The target is cell division cycle protein 16 homolog, isoform X2, from Bilateria.

Target sequence: MFQVTVDKWEPLLNNLGHVCRKLKKYAEALDYHRQALVLIPQNASTYSAIGYIHSLMGNFENAVDYFHTALGLRRDDTFSVTMLGHCIEMYIGDSEAYIGNLK

Starting binder: SSSSMSDVELLAVSGGSPEAVAKLQRELMGDLFRILSEMMADPAYSDDEKRKLREQYDEIEGAREALEAGPSPAALERAMDAREDAVAVIDAIL

Here is the predicted structure of the unmutated complex.
């Protein structure tokens, strides 16, 4: 049986995304991860990977959104929990008045 | 390339039609040729690392040639394995 299933293509696209991220080709990395999401839209790891790329780009609001989506799909994703906290601190650091109001 | 999004969408809708699979395979092999070529040209990588990259480049080329000579079950499996292996080698260097 020779048909390549969605289950084989999705990991290849995500791995290409990881390669591009490490090469600092962030736009291409996002493109590959988005393609993987077309095939398997509920893969929490893919949302986490996209969030991480946004955090590397300094897009902390976008990163928070993607890590939050990843945690909605898999609550015990330790990487996403850790990165979500980091991205919130970075985002709030740019808006320090917000944290001061919580006291 | 970024043009592969429409092919991925077709694959998702069609459930992996032979045409969609073949087109996406060719596009991803092309992307890997480009990435490997860029890394082999980059002086930041050692001669040993470039040797490993060249080996993967040659393996993908062989897999592509086998597919063009005849898309047998073995040739299609070789193409998938070559892409998986190339990505793994690139990732290990990075």
């Amino acid at each position: 049986m020779f048909q390549v299933t969605v289950d084989k293509w999705e990991p290849l696209l995500n791995n290409l995304g990881h390669v591009c991220r490490k090469l600092k080709k962030y736009a291409e990395a996002l493109d590959y991860h988005r393609q993987a999401l077309v095939l398997i839209p509920q893969n929490a790891s893919t949302y986490s990977a996209i969030g991480y790329i946004h955090s590397l780009m300094g897009n902390f609001e976008n990163a928070v959104d993607y890590f939050h989506t990843a945690l909605g799909l898999r609550r015990d994703d330790t990487f996403s929990v850790t990165m979500l906290g980091h991205c919130i601190e970075m985002y709030i650091g740019d808006s320090e008045a917000y944290i001061g109001n919580l006291k | 390339s970024s043009s592969s999004m429409s092919d991925v969408e077709l694959l998702a809708v069609s459930g992996g039609s032979p045409e969609a699979v073949a087109k996406l395979q060719r596009e991803l092999m092309g992307d890997l040729f480009r990435i490997l070529s860029e890394m082999m040209a980059d002086p930041a990588y050692s001669d040993d690392e470039k040797r490993k990259l060249r080996e993967q480049y040659d393996e993908i080329e062989g897999a592509r040639e086998a597919l063009e000579a005849g898309p047998s079950p073995a040739a299609l499996e070789r193409a998938m394995d070559a892409r998986e292996d190339a990505v793994a080698v690139i990732d290990a260097i990075l």

Nothing was tested at the bench: every structure and every effect on binding here is a model's prediction.

## Round 1: G15S + L32K

The predicted effect of G15S + L32K on binding was strongly negative, and the variant could not be placed reliably on the target. The binder's Gly15, in a loop, had made no lasting contact, but its Leu32, in helix 2, had rested against target Leu16. Putting a charge against that greasy side chain was the likelier problem. The starting design remained the incumbent, the best so far.

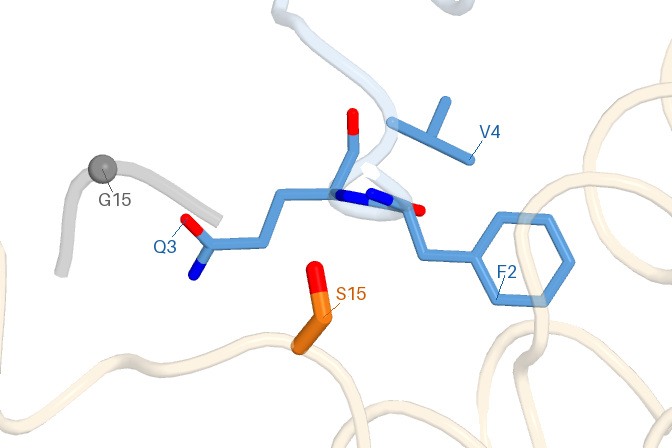
G15S, overlaid on the earlier pose near target Phe2, Gln3 and Val4, with the old side chain gray, the new one orange and target residues blue. Each close-up shows one of several predicted models, with close polar atoms joined by dashes; the text follows the consensus of the predictions, so the two can differ.

## Round 2: S2H + I35T

S2H + I35T was expected to weaken binding severely, and it produced no trustworthy pose. Binder Ser2 had no regular partner, whereas Ile35 in helix 2 had leaned on target Val19. Threonine, smaller and more polar, probably covered that hydrophobic spot poorly. Neither mutation was kept.

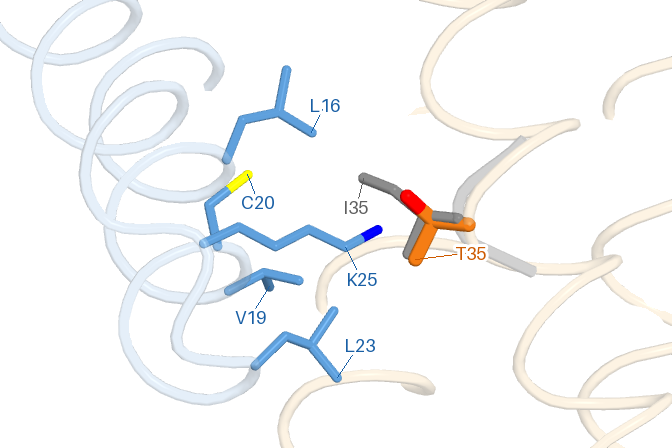
I35T near target Leu16, Val19, Cys20, Leu23 and Lys25.

## Round 3: V21L + S72A

The model suggested that V21L + S72A left affinity about where it was. In helix 2, the longer Leu21 settled against target Trp9, which valine had only grazed, while loop position 72 stayed out of contact. Binder Val87 picked up target Leu12, but binder Leu28 lost target Leu16. The gains and the loss may have cancelled, and the incumbent stood.

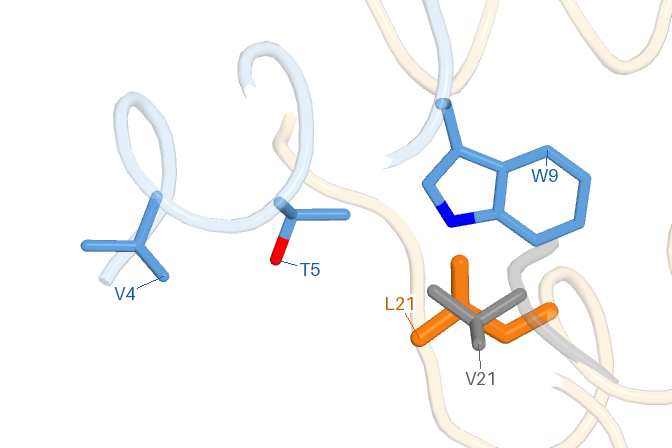
V21L near target Val4, Thr5 and Trp9.

## Round 4: I35V + I90E

The computed effect of I35V + I90E was sharply negative, with no dependable pose. Both binder isoleucines had pressed on target Val19, one from helix 2 and the other from helix 4. Shortening one and charging the other plausibly stripped that valine of its nonpolar cover, though their shares could not be separated. The pair was dropped.

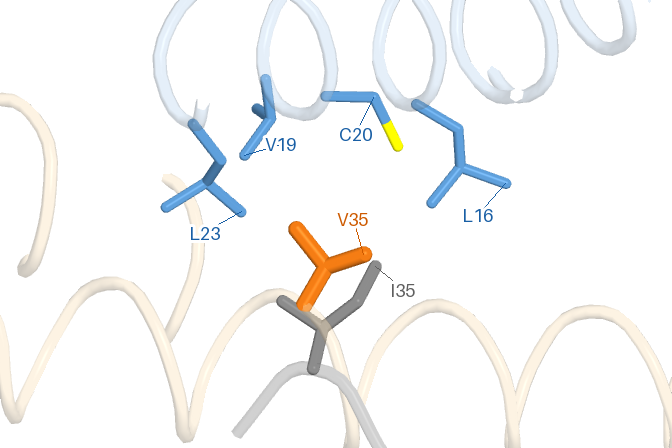
I35V near target Leu16, Val19, Cys20 and Leu23.

## Round 5: V87L + L94Y

V87L + L94Y was expected to leave binding essentially as it was. In helix 4, Leu87 added target Leu12 to valine's contacts with Asn15 and Leu16. At the binder's tail, Tyr94 kept target Lys22 but gave up Val19 and Leu23, which leucine had covered. Binder Met5 also lost target Arg34. It looked like an even trade, and neither mutation carried forward.

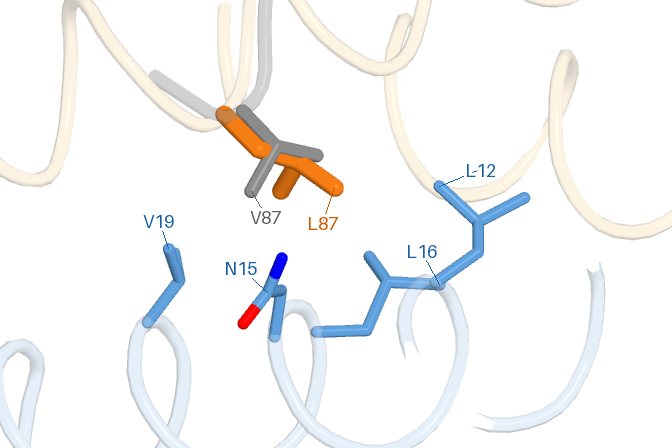
V87L near target Leu12, Asn15, Leu16 and Val19.

## Round 6: L24W + L94W

The model suggested that L24W + L94W left affinity far lower than before, and the binding pose became uncertain. Binder Leu24, in helix 2, had met target Trp9, and binder Leu94 had met target Val19, Lys22 and Leu23. Tryptophan's rigid double ring may have been too bulky at either site or both. The incumbent kept its leucines.

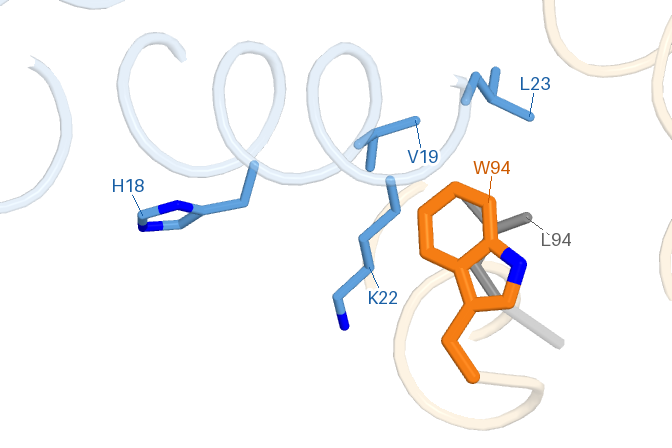
L94W near target His18, Val19, Lys22 and Leu23.

## Round 7: E9D + A12L

The predicted effect of E9D + A12L, both in helix 1, was neutral. Binder Asp9 merely brushed target Val38, as glutamate had. The new leucine packed against target Val38 and Leu39, where alanine had only skimmed Leu39. However, binder Met5 lost target Arg34 and Gln35, and binder Leu28 swapped target Leu16 for Leu12. The extra bulk seemed to redistribute the packing, and the pair was set aside.

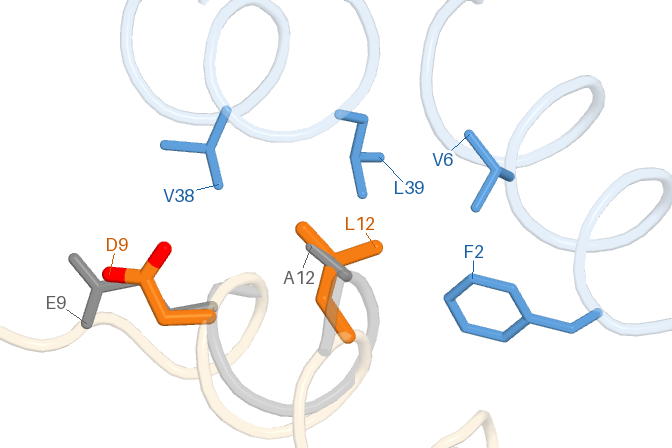
A12L and E9D near target Phe2, Val6, Val38 and Leu39.

## Round 8: R34K + P73F

R34K + P73F was expected to weaken binding. The binder's Arg34, in helix 2, had formed a salt bridge with target Glu28, despite sitting near the like charge of target Lys25. Lysine kept the charge but held no lasting contact, perhaps for want of arginine's reach and broad hydrogen-bonding tip. Position 73 stayed off the interface, though losing proline could have affected helix 4. Both mutations were discarded.

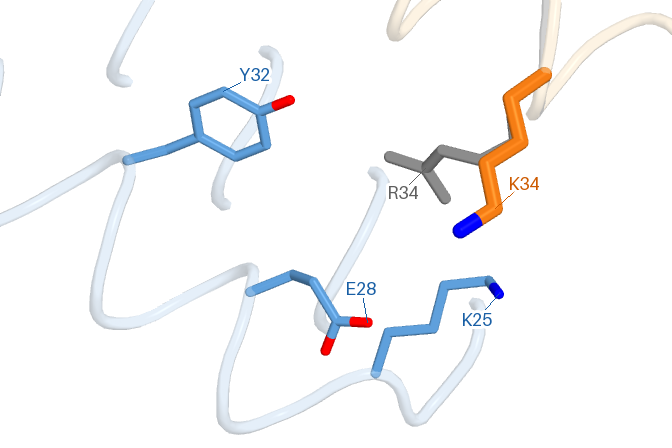
R34K near target Lys25, Glu28 and Tyr32.

## Round 9: M5Q + P71L

The model suggested that M5Q + P71L left affinity roughly unchanged. In helix 1, Met5 had lain along target Arg34 and Gln35, while glutamine only just reached Gln35. Loop position 71 had no stable partner either way. The methionine's packing apparently counted for little, and the incumbent stayed.

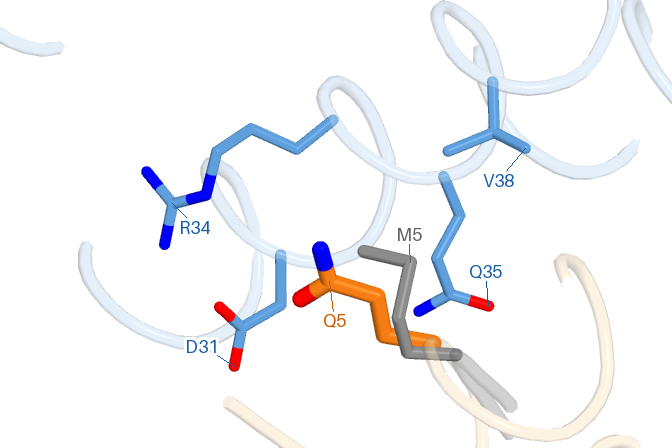
M5Q near target Asp31, Arg34, Gln35 and Val38.

## Round 10: D31N + R34E

The modelled effect of D31N + R34E on binding was negative. In helix 2, Asn31 preserved aspartate's hydrogen bond to target Tyr32. Binder Glu34, however, lost the bridge to target Glu28 and formed none with target Lys25. Together with round 8, this suggested that arginine's bridge was worth its positively charged neighbor. The pair was not adopted.

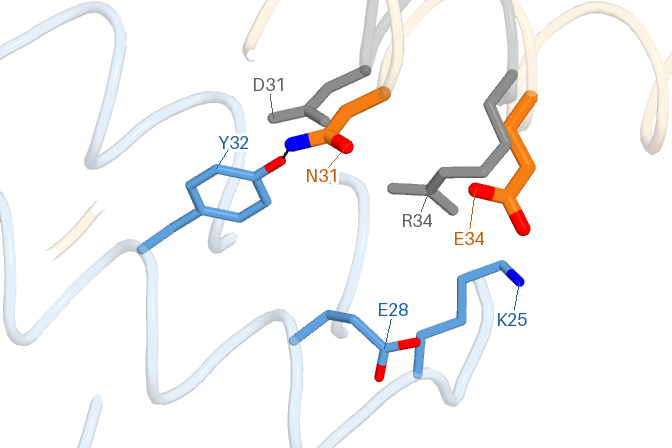
D31N and R34E near target Lys25, Glu28 and Tyr32.

## Round 11: P18I + L24A

P18I + L24A, both in helix 2, was expected to reduce affinity. Ile18 made only a glancing contact with target Met1, where proline had made no steady one. Ala24 still met target Trp9, but with a lone methyl group, and binder Leu28 lost target Leu16. Thinner cover on the tryptophan may have been the cost, though removing proline could also have mattered. The incumbent held.

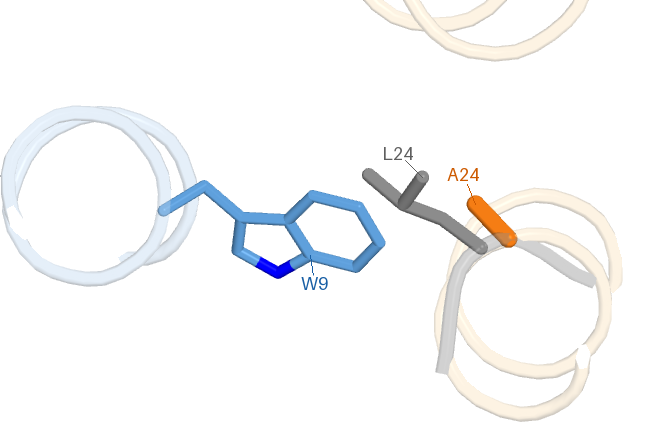
L24A beside target Trp9.

## Round 12: L24F + I35L

The model suggested that L24F + I35L left affinity higher than before. Phe24 kept target Trp9 and reached Leu13 too, while Leu35 shifted from target Val19 to Leu23. Binder Met5 and Glu9 both gained target Val38, although binder Leu28 lost target Leu16. A single aromatic ring and a differently branched chain may have fitted these nonpolar patches better, but neither was tested alone. This variant became the incumbent.

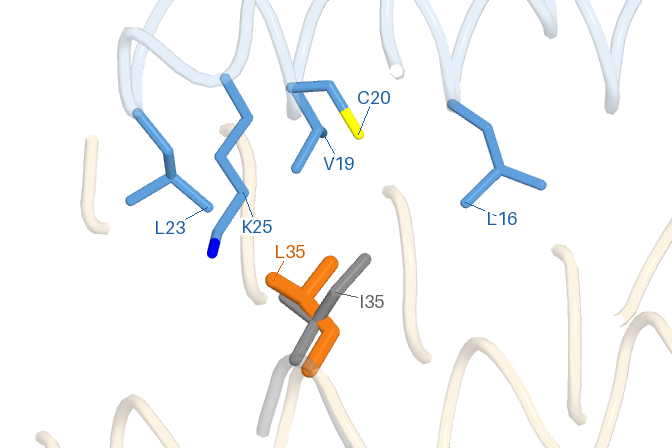
I35L near target Leu16, Val19, Cys20, Leu23 and Lys25.

## Round 13: S1M + Y45V

The predicted effect of S1M + Y45V was strongly negative. Binder Ser1 had lightly touched target Glu28, Asp31 and Tyr32, and methionine lay against the two acids. In a binder loop, Val45 lost tyrosine's faint contact with target Leu23. A greasy chain is a poor partner for carboxylates, but these contacts did not readily explain so large a drop. Neither mutation was retained.

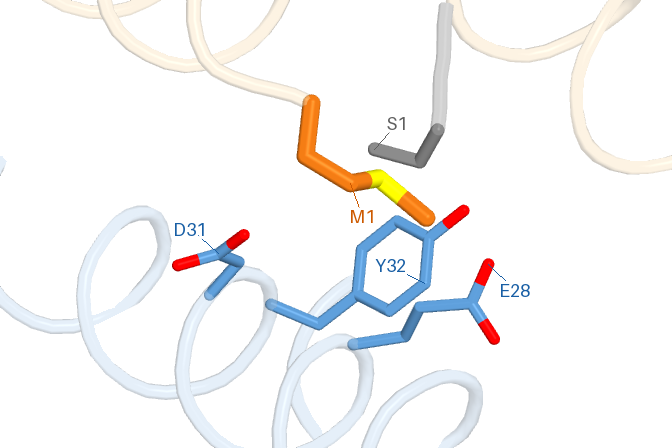
S1M near target Glu28, Asp31 and Tyr32.

## Round 14: F24Q + R83Q

F24Q + R83Q was expected to leave binding much the same, although the pose moved. Gln24 kept target Trp9 but lost Leu13, and Gln83 in helix 4 kept target Leu12 but lost Trp9. Binder Met5 came away from target Arg34 and Val38, and binder Val8 from target Gln35. The contacts did not explain why this cost so little, but position 24 apparently did not require a ring. The incumbent kept Phe24 and Arg83.

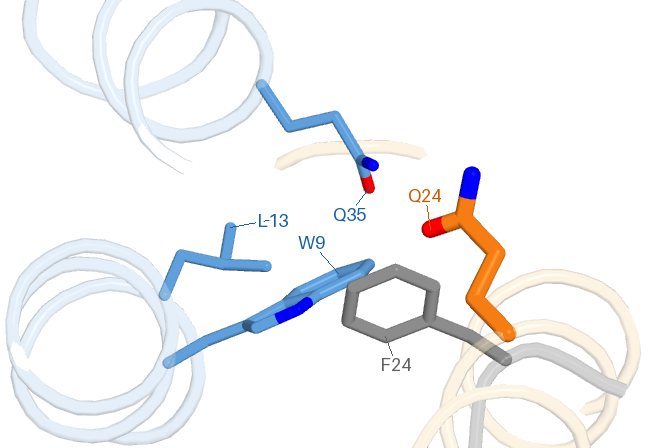
F24Q near target Trp9, Leu13 and Gln35.

## Round 15: V8I + V87M

The model suggested that V8I + V87M left affinity lower than before. In helix 1, Ile8 met the same target residues as valine: Gln35, Val38 and Leu39. Met87 added target Leu12 and Val19 to Asn15 and Leu16, but binder Met80 lost target Trp9. The larger side chains may have crowded the interface, even though leucine at 87 had been tolerated. Both valines stayed.

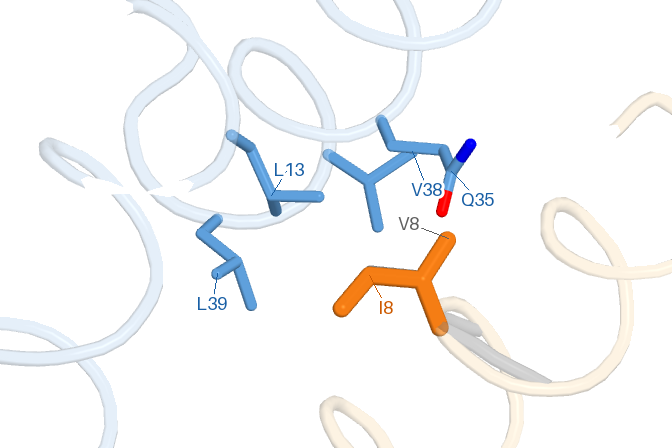
V8I near target Leu13, Gln35, Val38 and Leu39.

## Round 16: E84Q + I90M

The computed effect of E84Q + I90M, both in helix 4, was positive. Gln84 grazed target Lys8 as well as Leu12, which glutamate had brushed, and Met90 took over isoleucine's contact with target Val19. Binder Val87 gained target Leu12, binder Leu11 lost target Trp9, and binder Arg34 again sat near target Lys25. Removing a charge beside a leucine, or giving Val19 a more flexible partner, may have helped, but the contacts did not settle it. Both mutations were kept.

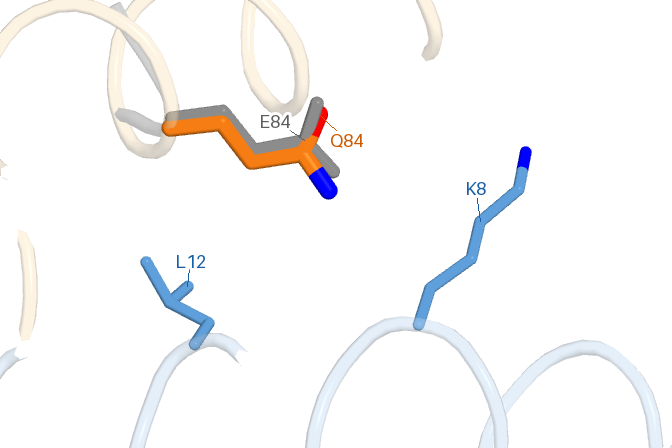
E84Q near target Lys8 and Leu12.

## What the target wants

The best design overall carried L24F + I35L + E84Q + I90M. It was predicted to bind far better than the start, with a confidently modelled interface.

Final binder: SSSSMSDVELLAVSGGSPEAVAKFQRELMGDLFRLLSEMMADPAYSDDEKRKLREQYDEIEGAREALEAGPSPAALERAMDARQDAVAVMDAIL

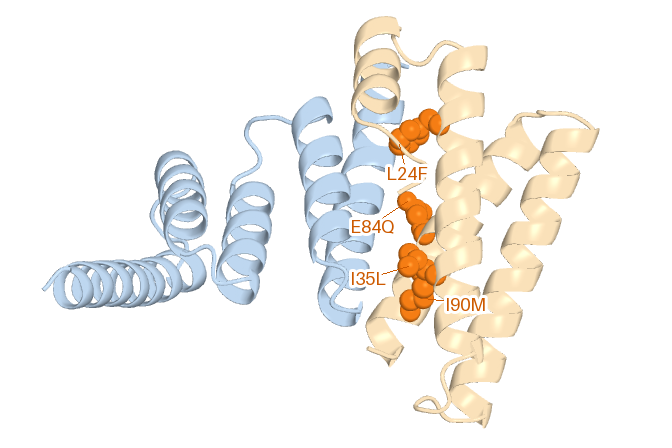
The final complex, with the target pale blue, the binder pale orange and side chains that differ from the start as orange spheres.

The predictions favor nonpolar cover for the target's Trp9, Leu12, Leu13, Leu16, Val19 and Leu23. In the final binder, Phe24, Leu28, Leu32 and Met39 supplied it from helix 2, Met80, Val87 and Met90 from helix 4, and Leu94 from the tail. Binder Gln25 and Arg83 also lay against Trp9, Leu35 ended up against target Lys25, and Val8 covered target Val38 and Leu39.

Around that patch, the predictions favor matched polar partners: binder Arg34 with target Glu28, binder Glu38 with target Lys25, and binder Asp91 with target Lys22, though only the first of these salt bridges was probed. They also favor a hydrogen-bond acceptor at binder position 31 for target Tyr32, and serine at position 1, which bonded to target Asp31.

Since mutations came in pairs, the warnings are inferences. The predictions argue against charges at binder positions 32 and 90, smaller side chains at 35, replacing Arg34, and the pairings of two tryptophans at 24 and 94 or of Ile8 with Met87. Position 24 did best with phenylalanine, tolerated glutamine and fared worse in the alanine variant. Throughout, a mutation that touched more of the target did not reliably raise predicted affinity.